The target was an ATP-binding protein from Acetobacteraceae.

Target sequence: MRQAPGAPALQALRLLGSREPEAIAALAEQVEEFARRCGCAAPAAQQLALVAEEVLTNIARHAWPDDKPRSFAVAVEARRGADAVEVTLTTEDDGIPFDPTAAAAPDLEAALEDRPIGGLGIHFIRSMTDAQSYSRSGGRNRLTVRKTCPLDGGG

Starting minibinder sequence: MKRKIVKLILEIEDEDEEKINEAVLKLFDEALKLREEYNVKIIAVEYPNKKVLDKIDEAFRELIQ

Predicted starting complex, target first:
Amino acid sequence: MRQAPGAPALQALRLLGSREPEAIAALAEQVEEFARRCGCAAPAAQQLALVAEEVLTNIARHAWPDDKPRSFAVAVEARRGADAVEVTLTTEDDGIPFDPTAAAAPDLEAALEDRPIGGLGIHFIRSMTDAQSYSRSGGRNRLTVRKTCPLDGGG
Amino acid sequence: MKRKIVKLILEIEDEDEEKINEAVLKLFDEALKLREEYNVKIIAVEYPNKKVLDKIDEAFRELIQ
């Protein structure tokens, strides 16, 4: 039984990320599943998973100039409104300064079939999300992306 | 090196939500203690309570250093 209308419940997921591609893919899947549980329509939840994979891959690739195992924090929060679900994904790492929102757009003529999803950069993230913000404080990178997702009609 | 992912789905029932939140925090704290002896990492937590999430966020920030 679903809760009664008019109870704006925060739904929240916390993940500990790592640099391994398989772990990143698994985390992106958890974001998709979480978004679906929160009421997001399937296409929007899939877009969030792709954004998560891109964001997490950027951290794994750029935050540390070494190949050592590293961990970073990922927070996903959802607020369900009357017409949509607002989802935010926030990451925090202790790597070197890296603002992915400042990256140049990729050359679309590059062989997309040879490029992993994590290689598309900020252009891809911006095309799938409503807002992106980056800050650096206390030796930590913090990135937040936000997407307003249509509700799942079959729900 | 062998690695296993373990998922636990727990149901806690009490009329007092604060006792439920306290139990969740205790579970989290006890799982953190297993890191040194058993190399257990907590890699995912889903629980929609701000006080509990604030504590989890603090612990996760310590893990990323």
């Amino acid at each position: 039984m679903r809760q009664a209308p008019g109870a704006p419940a925060l739904q929240a997921l916390r993940l500990l990320g790592s640099r391994e591609p398989e772990a990143i893919a698994a985390l992106a899947e958890q974001v998709e599943e979480f978004a679906r549980r929160c009421g997001c329509a399937a296409p929007a939840a899939q877009q969030l998973a792709l954004v998560a994979e891109e964001v997490l891959t950027n951290i794994a690739r750029h935050a540390w100039p070494d190949d050592k195992p590293r961990s970073f924090a990922v927070a996903v929060e959802a607020r369900r409104g009357a017409d949509a679900v607002e989802v935010t994904l926030t990451t925090e790492d202790d790597g070197i300064p890296f603002d992915p929102t400042a990256a140049a757009a990729p050359d679309l003529e590059a062989a997309l079939e040879d490029r992993p999803i994590g290689g598309l950069g900020i252009h891809f993230i911006r095309s799938m999300t409503d807002a992106q913000s980056y800050s650096r404080s206390g030796g930590r990178n913090r990135l937040t992306v936000r997407k307003t997702c249509p509700l799942d009609g079959g729900g | 090196m062998k690695r296993k992912i373990v998922k636990l789905i727990l149901e806690i029932e009490d009329e007092d939500e604060e006792k439920i939140n306290e139990a969740v925090l205790k579970l989290f704290d006890e799982a953190l203690k297993l890191r040194e002896e058993y190399n257990v990492k907590i890699i995912a937590v889903e629980y929609p309570n701000k006080k509990v999430l604030d504590k989890i966020d603090e612990a996760f920030r310590e893990l990323i250093q």

All structures and binding effects described here were computed, not measured.

## Step 1: F60L + I64E

The binder replacements F60L + I64E were far inferior by the score to the starting design, which remained the reference (the best design so far). In that design, Phe60 of the second helix lay against target Arg14, Leu15 and Leu16, while Ile64 in the following loop covered target Phe72, Ala73, Glu92, Asp93 and Arg140. The variant could not be placed reliably on the target. Shrinking one hydrophobic side chain and charging the other could each have contributed.

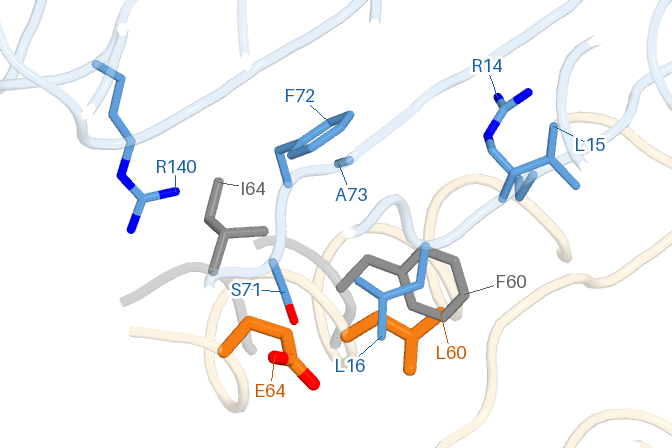
F60L + I64E overlaid on the reference pose, with old side chains in gray, new ones in orange and target residues, including Arg14, Leu16 and Phe72, in blue. These views use one predicted model apiece and draw its polar contacts as dashes; the text counts only contacts that most of the models share.

## Step 2: F60D

On its own, F60D was predicted to destabilize the complex severely. Once the ring that had rested on target Arg14, Leu15 and Leu16 was gone, no dependable binding pose emerged. Aspartate was probably too short and too costly to desolvate for this patch, even with an arginine nearby.

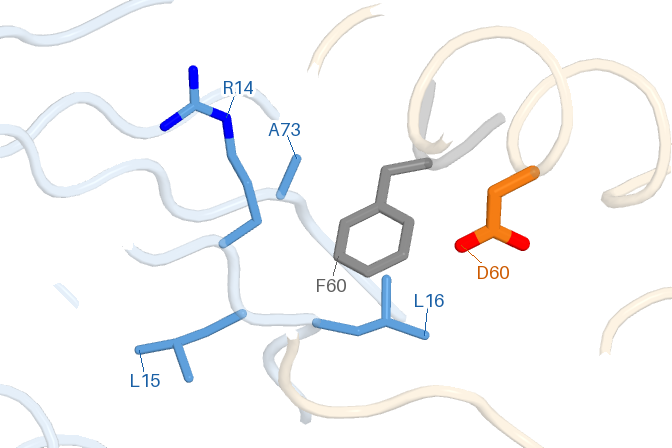
F60D overlaid on the reference pose, beside target Arg14, Leu15, Leu16 and Ala73.

## Step 3: F60M + R61Y

F60M + R61Y underperformed in silico. Met60 kept the three partners of phenylalanine, but Tyr61 only leaned on target Ala73, whereas Arg61 had formed a salt bridge with target Glu92 and a backbone hydrogen bond to target Arg140. Binder Ile56, Leu63 and Ile64 also lost their packing against target Arg14, Leu16 and Glu92, respectively. Either replacement might have loosened the fit of the helix.

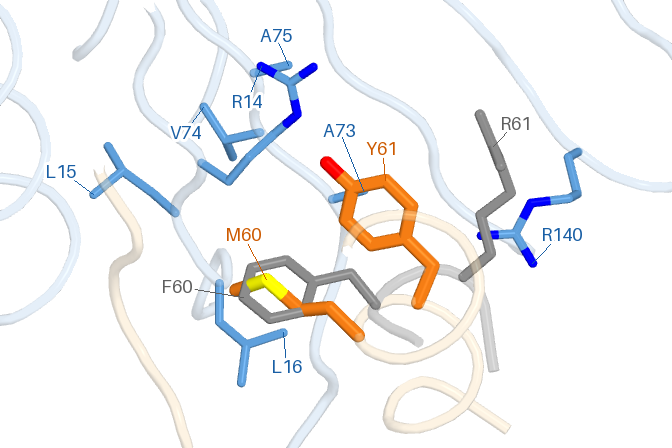
F60M + R61Y among target residues including Arg14, Leu16, Ala73 and Arg140.

## Step 4: V45Y

V45Y was greatly inferior by the score. Val45, in the binder's first strand, had shared a backbone hydrogen bond with target Arg14, and the variant had no trustworthy pose. Valine favors extended strands, and the much larger tyrosine may have kept the two backbones from pairing.

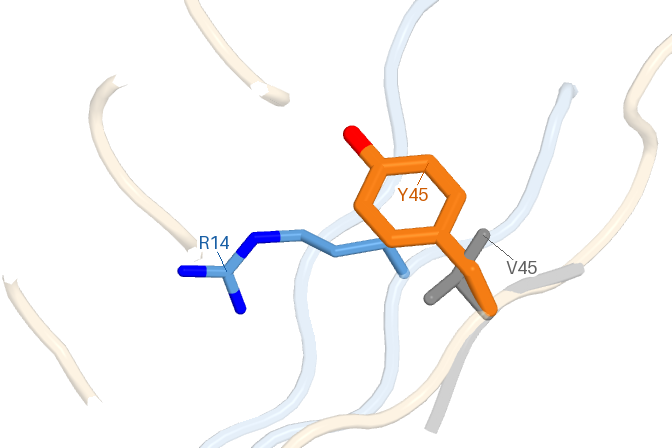
V45Y next to target Arg14.

## Step 5: F60S + Q65G

The pair F60S + Q65G was predicted to destabilize the complex. Ser60 held none of the contacts of Phe60, and binder Ile56 no longer packed against target Arg14. At the binder's C-terminus, where Gln65 had grazed target Asp94, Gly65 made a backbone hydrogen bond with target Ser71. That bond may have partly offset the missing ring, although the two effects were not separated.

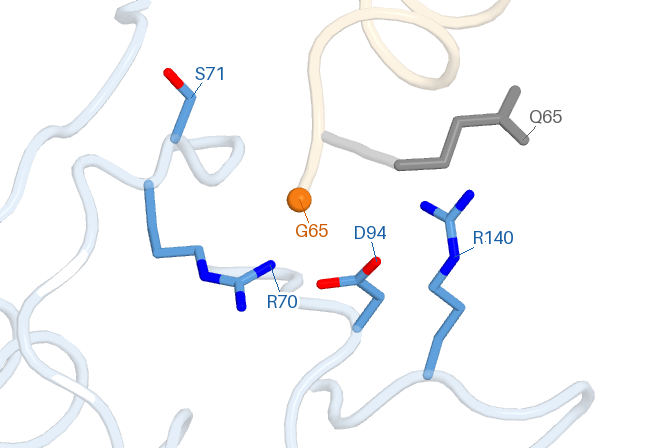
Q65G with target Arg70, Ser71, Asp94 and Arg140.

## Step 6: I42V

I42V outperformed the starting design in silico and became the reference. This residue, in the binder loop before the first strand, only brushed target Leu16 either way. The contacts did not explain why removing one carbon helped.

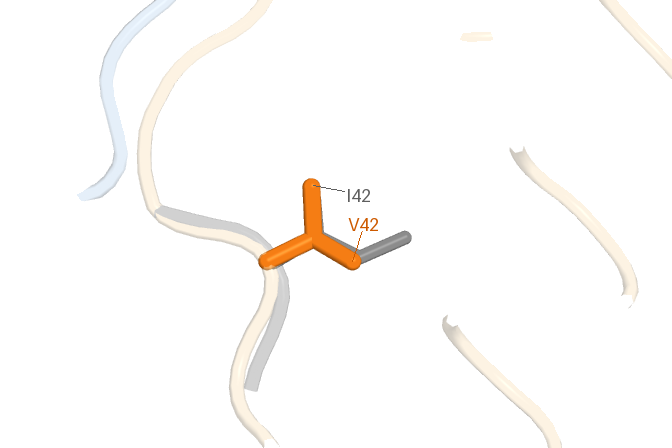
I42V, with no target residue close enough to be drawn.

## Step 7: I43L + P48N

I43L + P48N was predicted to stabilize the complex, and both replacements joined I42V in the reference. Leu43 preserved the backbone hydrogen bond with target Leu16. In the loop after the strand, Pro48 had lightly touched target Leu10 and Gln11, and Asn48 reached target Pro8 as well. With so little change in contacts, release from proline's backbone constraint was a plausible cause, but this step alone could not apportion the gain.

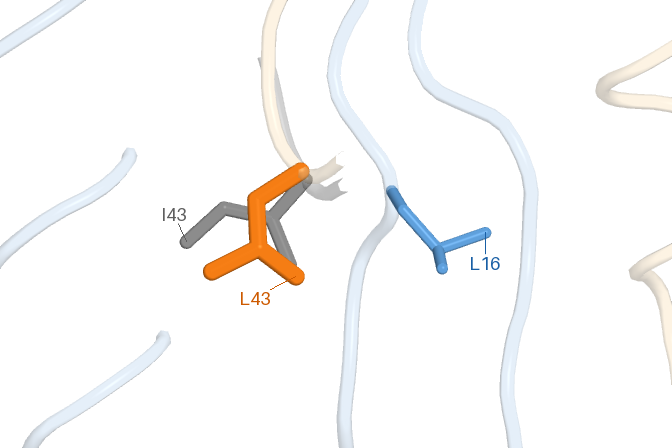
I43L beside target Leu16.

## Step 8: E36D + K50E

E36D + K50E was about level with the reference by the score and was not kept. Position 36, in the binder's first helix, had no lasting target contact in either form. Lys50 in the second helix had none either, whereas Glu50 met target Leu10 and formed a salt bridge with target Arg79. Exposed ion pairs often barely repay their desolvation, which might account for the lack of a net gain.

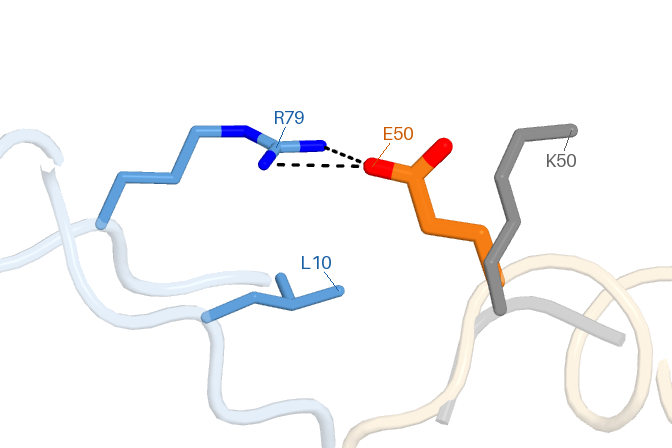
K50E with target Leu10 and Arg79.

## Step 9: L43S + D57Q

L43S + D57Q underperformed by a wide margin in silico. Ser43 retained the backbone bond with target Leu16. In the second helix, Gln57 still lay against target Arg14, but offered a neutral hydrogen bond in place of the salt bridge of Asp57. The lost charge pairing was a likely cost, though removing the hydrophobic side chain at position 43 could also have mattered.

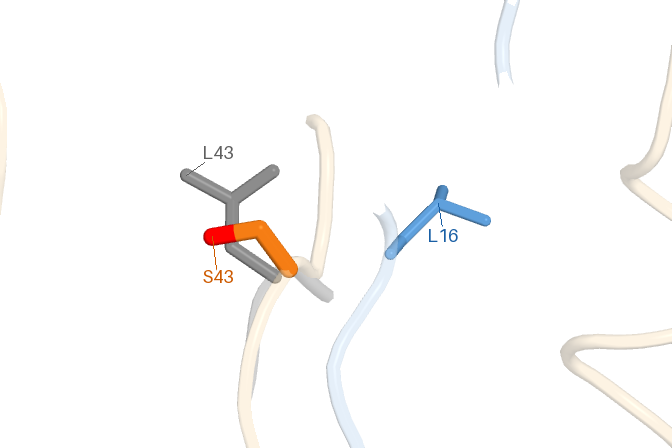
L43S beside target Leu16.

## Step 10: D16S + A44G

By the score, D16S + A44G was inferior to the reference. Binder loop position 16 made no persistent target contact before or after. Ala44 had skimmed target Arg14, Leu15 and Gln30, and Gly44 lost the last of these, while binder Asn48 gained a hydrogen bond to the backbone of target Leu10. Glycine may have made the strand too flexible, although an effect of D16S could not be excluded.

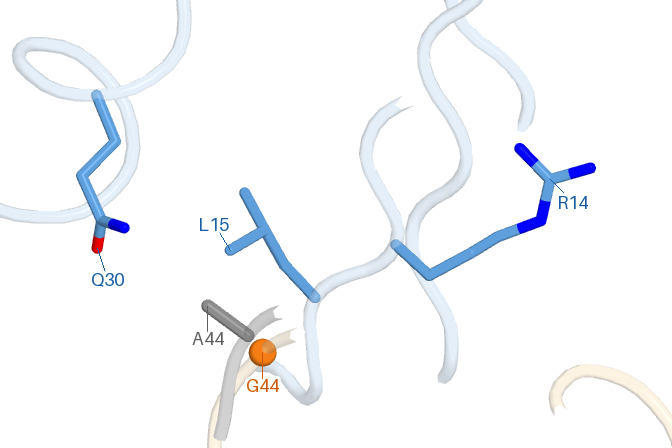
A44G with target Arg14, Leu15 and Gln30.

## Step 11: N48P

The reversion N48P was predicted to destabilize the complex. The residue stayed loosely against target Leu10 and Gln11 and traded a faint contact with target Pro8 for one with Ala12, while binder Lys41 came to rest on target Leu16. Because Leu43 was retained, this comparison isolated a benefit of Asn48, perhaps through a less constrained loop.

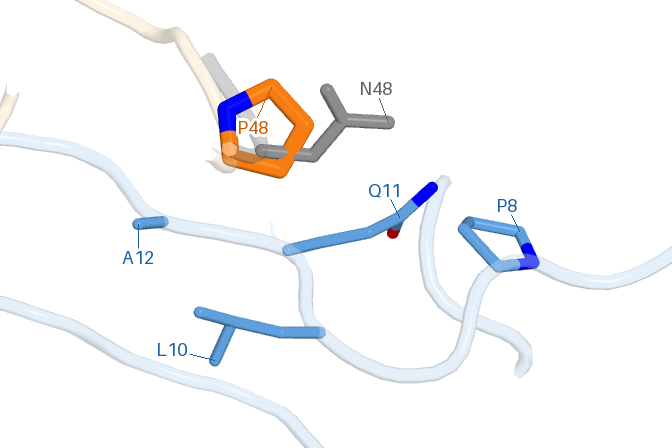
N48P near target Pro8, Leu10, Gln11 and Ala12.

## Step 12: E46G

E46G underperformed heavily in silico. Glu46 had extended from the binder's strand to a target helix, lying against Phe34 and forming a salt bridge with Arg37. Gly46 merely grazed target Ala12 and Leu13. The penalty probably reflected the loss of this link, possibly compounded by glycine's weak preference for strands.

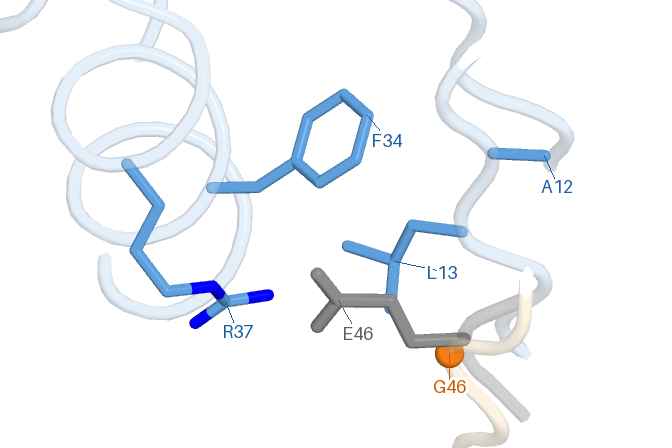
E46G with target Ala12, Leu13, Phe34 and Arg37.

## Step 13: A44Q + I64F

A44Q + I64F left the predicted stability essentially unchanged and was not carried forward. Where alanine had made only light contact, Gln44 packed against target Leu13 and Leu15 and hydrogen-bonded to Gln30. Phe64 kept the partners of isoleucine and added target Ser71. However, binder Arg61 lost its backbone bond to target Arg140, and binder Gln65 lost one that it made by then with target Ser71. These gains and losses may have cancelled.

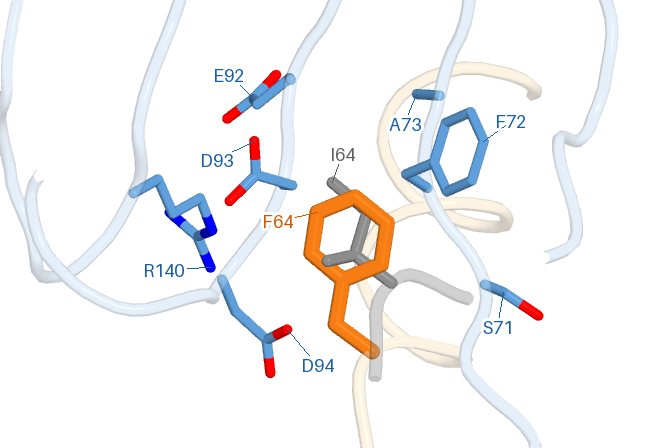
I64F among target residues including Ser71, Phe72, Ala73, Glu92 and Arg140.

## Step 14: L63P

L63P was inferior by the score. Leu63, at the end of the second helix, had rested on target Leu16, but Pro63 found no stable partner, and neighboring binder Ile64 came away from target Phe72, Ala73 and Glu92. Proline lacks the amide hydrogen needed for helical bonding and probably distorted this last turn. New contacts from binder Lys41 and Asn48 did not compensate.

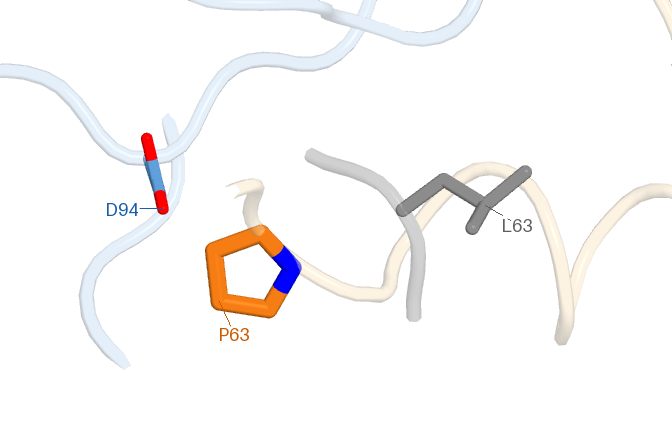
L63P near target Asp94, with the old binder overlaid on the new pose.

## Step 15: D57F

D57F was predicted to destabilize the complex strongly. Asp57 had both packed and paired its charge with target Arg14, and the variant yielded no reliable pose. This single replacement suggested that a bulky, neutral ring could not stand in for the small carboxylate.

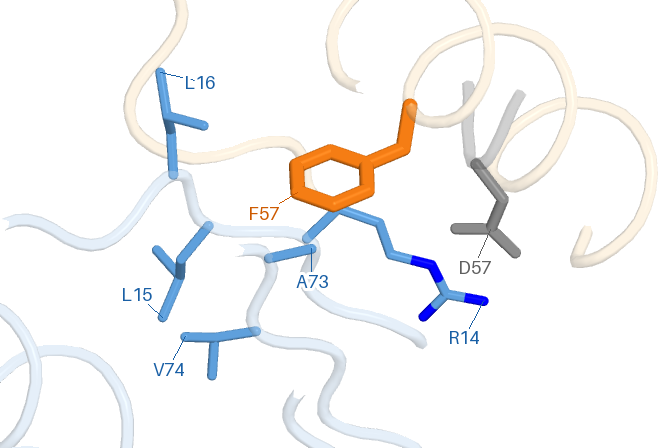
D57F overlaid on the reference pose, near target Arg14, Leu15, Leu16, Ala73 and Val74.

## Step 16: I64R + Q65L

In silico, I64R + Q65L underperformed the reference. Neither new residue engaged the target consistently, so the binder lost both the broad packing of Ile64 and the backbone bond between Gln65 and target Ser71. Although target Glu92, Asp93 and Asp94 were acidic, arginine formed no lasting salt bridge with them, perhaps because target Arg140 shared the site.

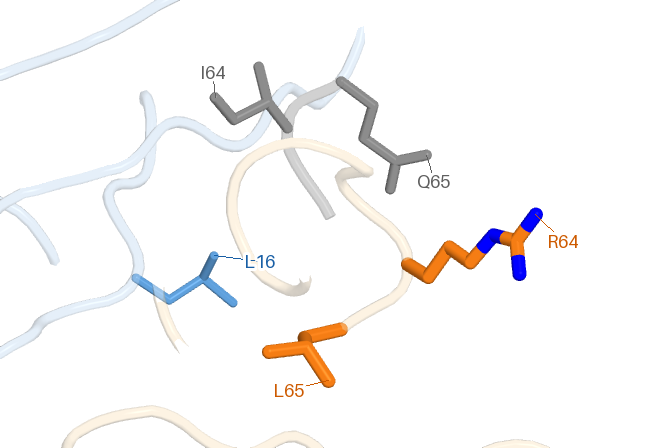
I64R + Q65L with target Leu16, the old binder overlaid on the new pose.

## Step 17: D57E + Q65H

D57E + Q65H was far inferior by the score. His65 maintained the backbone bond with target Ser71, and Glu57 kept the salt bridge with target Arg14 but ceased to pack against it. The longer acid may have fitted less closely. This modest change did not fully explain so large a penalty, and histidine may have contributed.

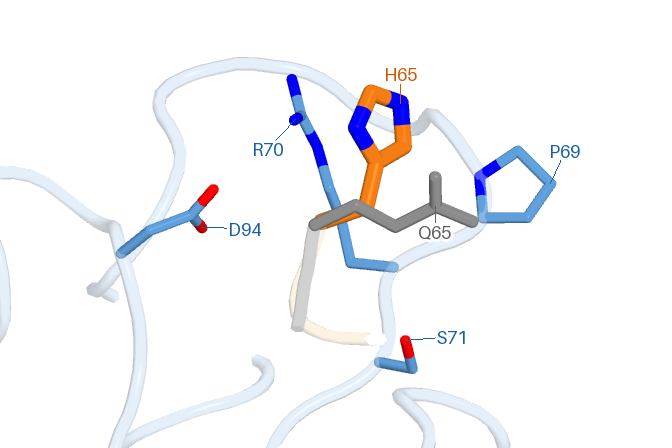
Q65H with target Pro69, Arg70, Ser71 and Asp94.

## Step 18: I56L

I56L was predicted to destabilize the complex. Ile56 in the second helix had packed against target Arg14, which Leu56 scarcely reached. Moving the side-chain branch apparently spoiled this fit, and a new hydrogen bond from binder Asn48 to the backbone of target Leu10 did not make up for it.

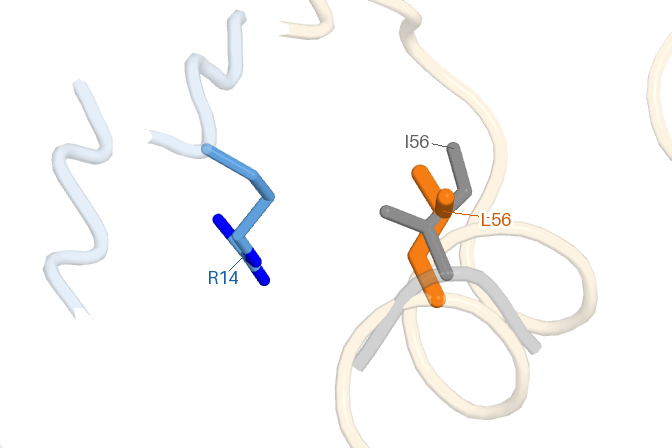
I56L next to target Arg14.

## The final design and the target's preferences

The best design overall was that of step 7, carrying I42V + I43L + P48N. It was far superior to the start by the score, and its interface was predicted with moderate confidence.

Final sequence: MKRKIVKLILEIEDEDEEKINEAVLKLFDEALKLREEYNVKVLAVEYNNKKVLDKIDEAFRELIQ

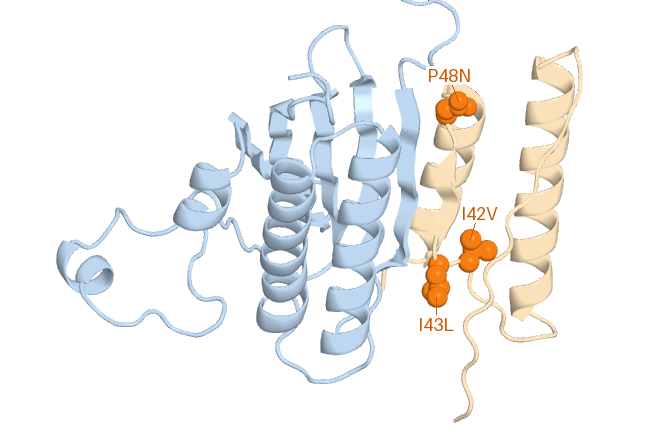
The final complex, with the target in pale blue, the binder in pale orange and the side chains that differ from the start as orange spheres.

The predictions favored a binder that paired its backbone with the target's strand, joining binder positions 43, 45 and 47 to target Leu16, Arg14 and Ala12. Valine suited position 45, and glutamate at 46 linked the binder to target Phe34 and Arg37. The gains came in the flanking binder loops, from Val42 and Asn48, while the separate value of Leu43 remained unknown.

On the binder's second helix, the predictions favored Ile56, the short acid Asp57 and the aromatic Phe60 around target Arg14, alongside the unvaried Leu53. Binder Arg61 supplied a positive charge for target Glu92, Leu63 covered target Leu16, and a hydrophobic residue at 64 suited the patch around target Phe72 and Ala73.

Single replacements argued against tyrosine at binder position 45, glycine at 46, proline at 48 or 63, leucine at 56, phenylalanine at 57 and aspartate at 60. Paired replacements cautioned, less conclusively, against glycine at 44, a charge at 64 and other departures from Asp57, Phe60 or Arg61. Overall, the predictions favored preserving the backbone pairing and the close fit around target Arg14 over simply adding contacts.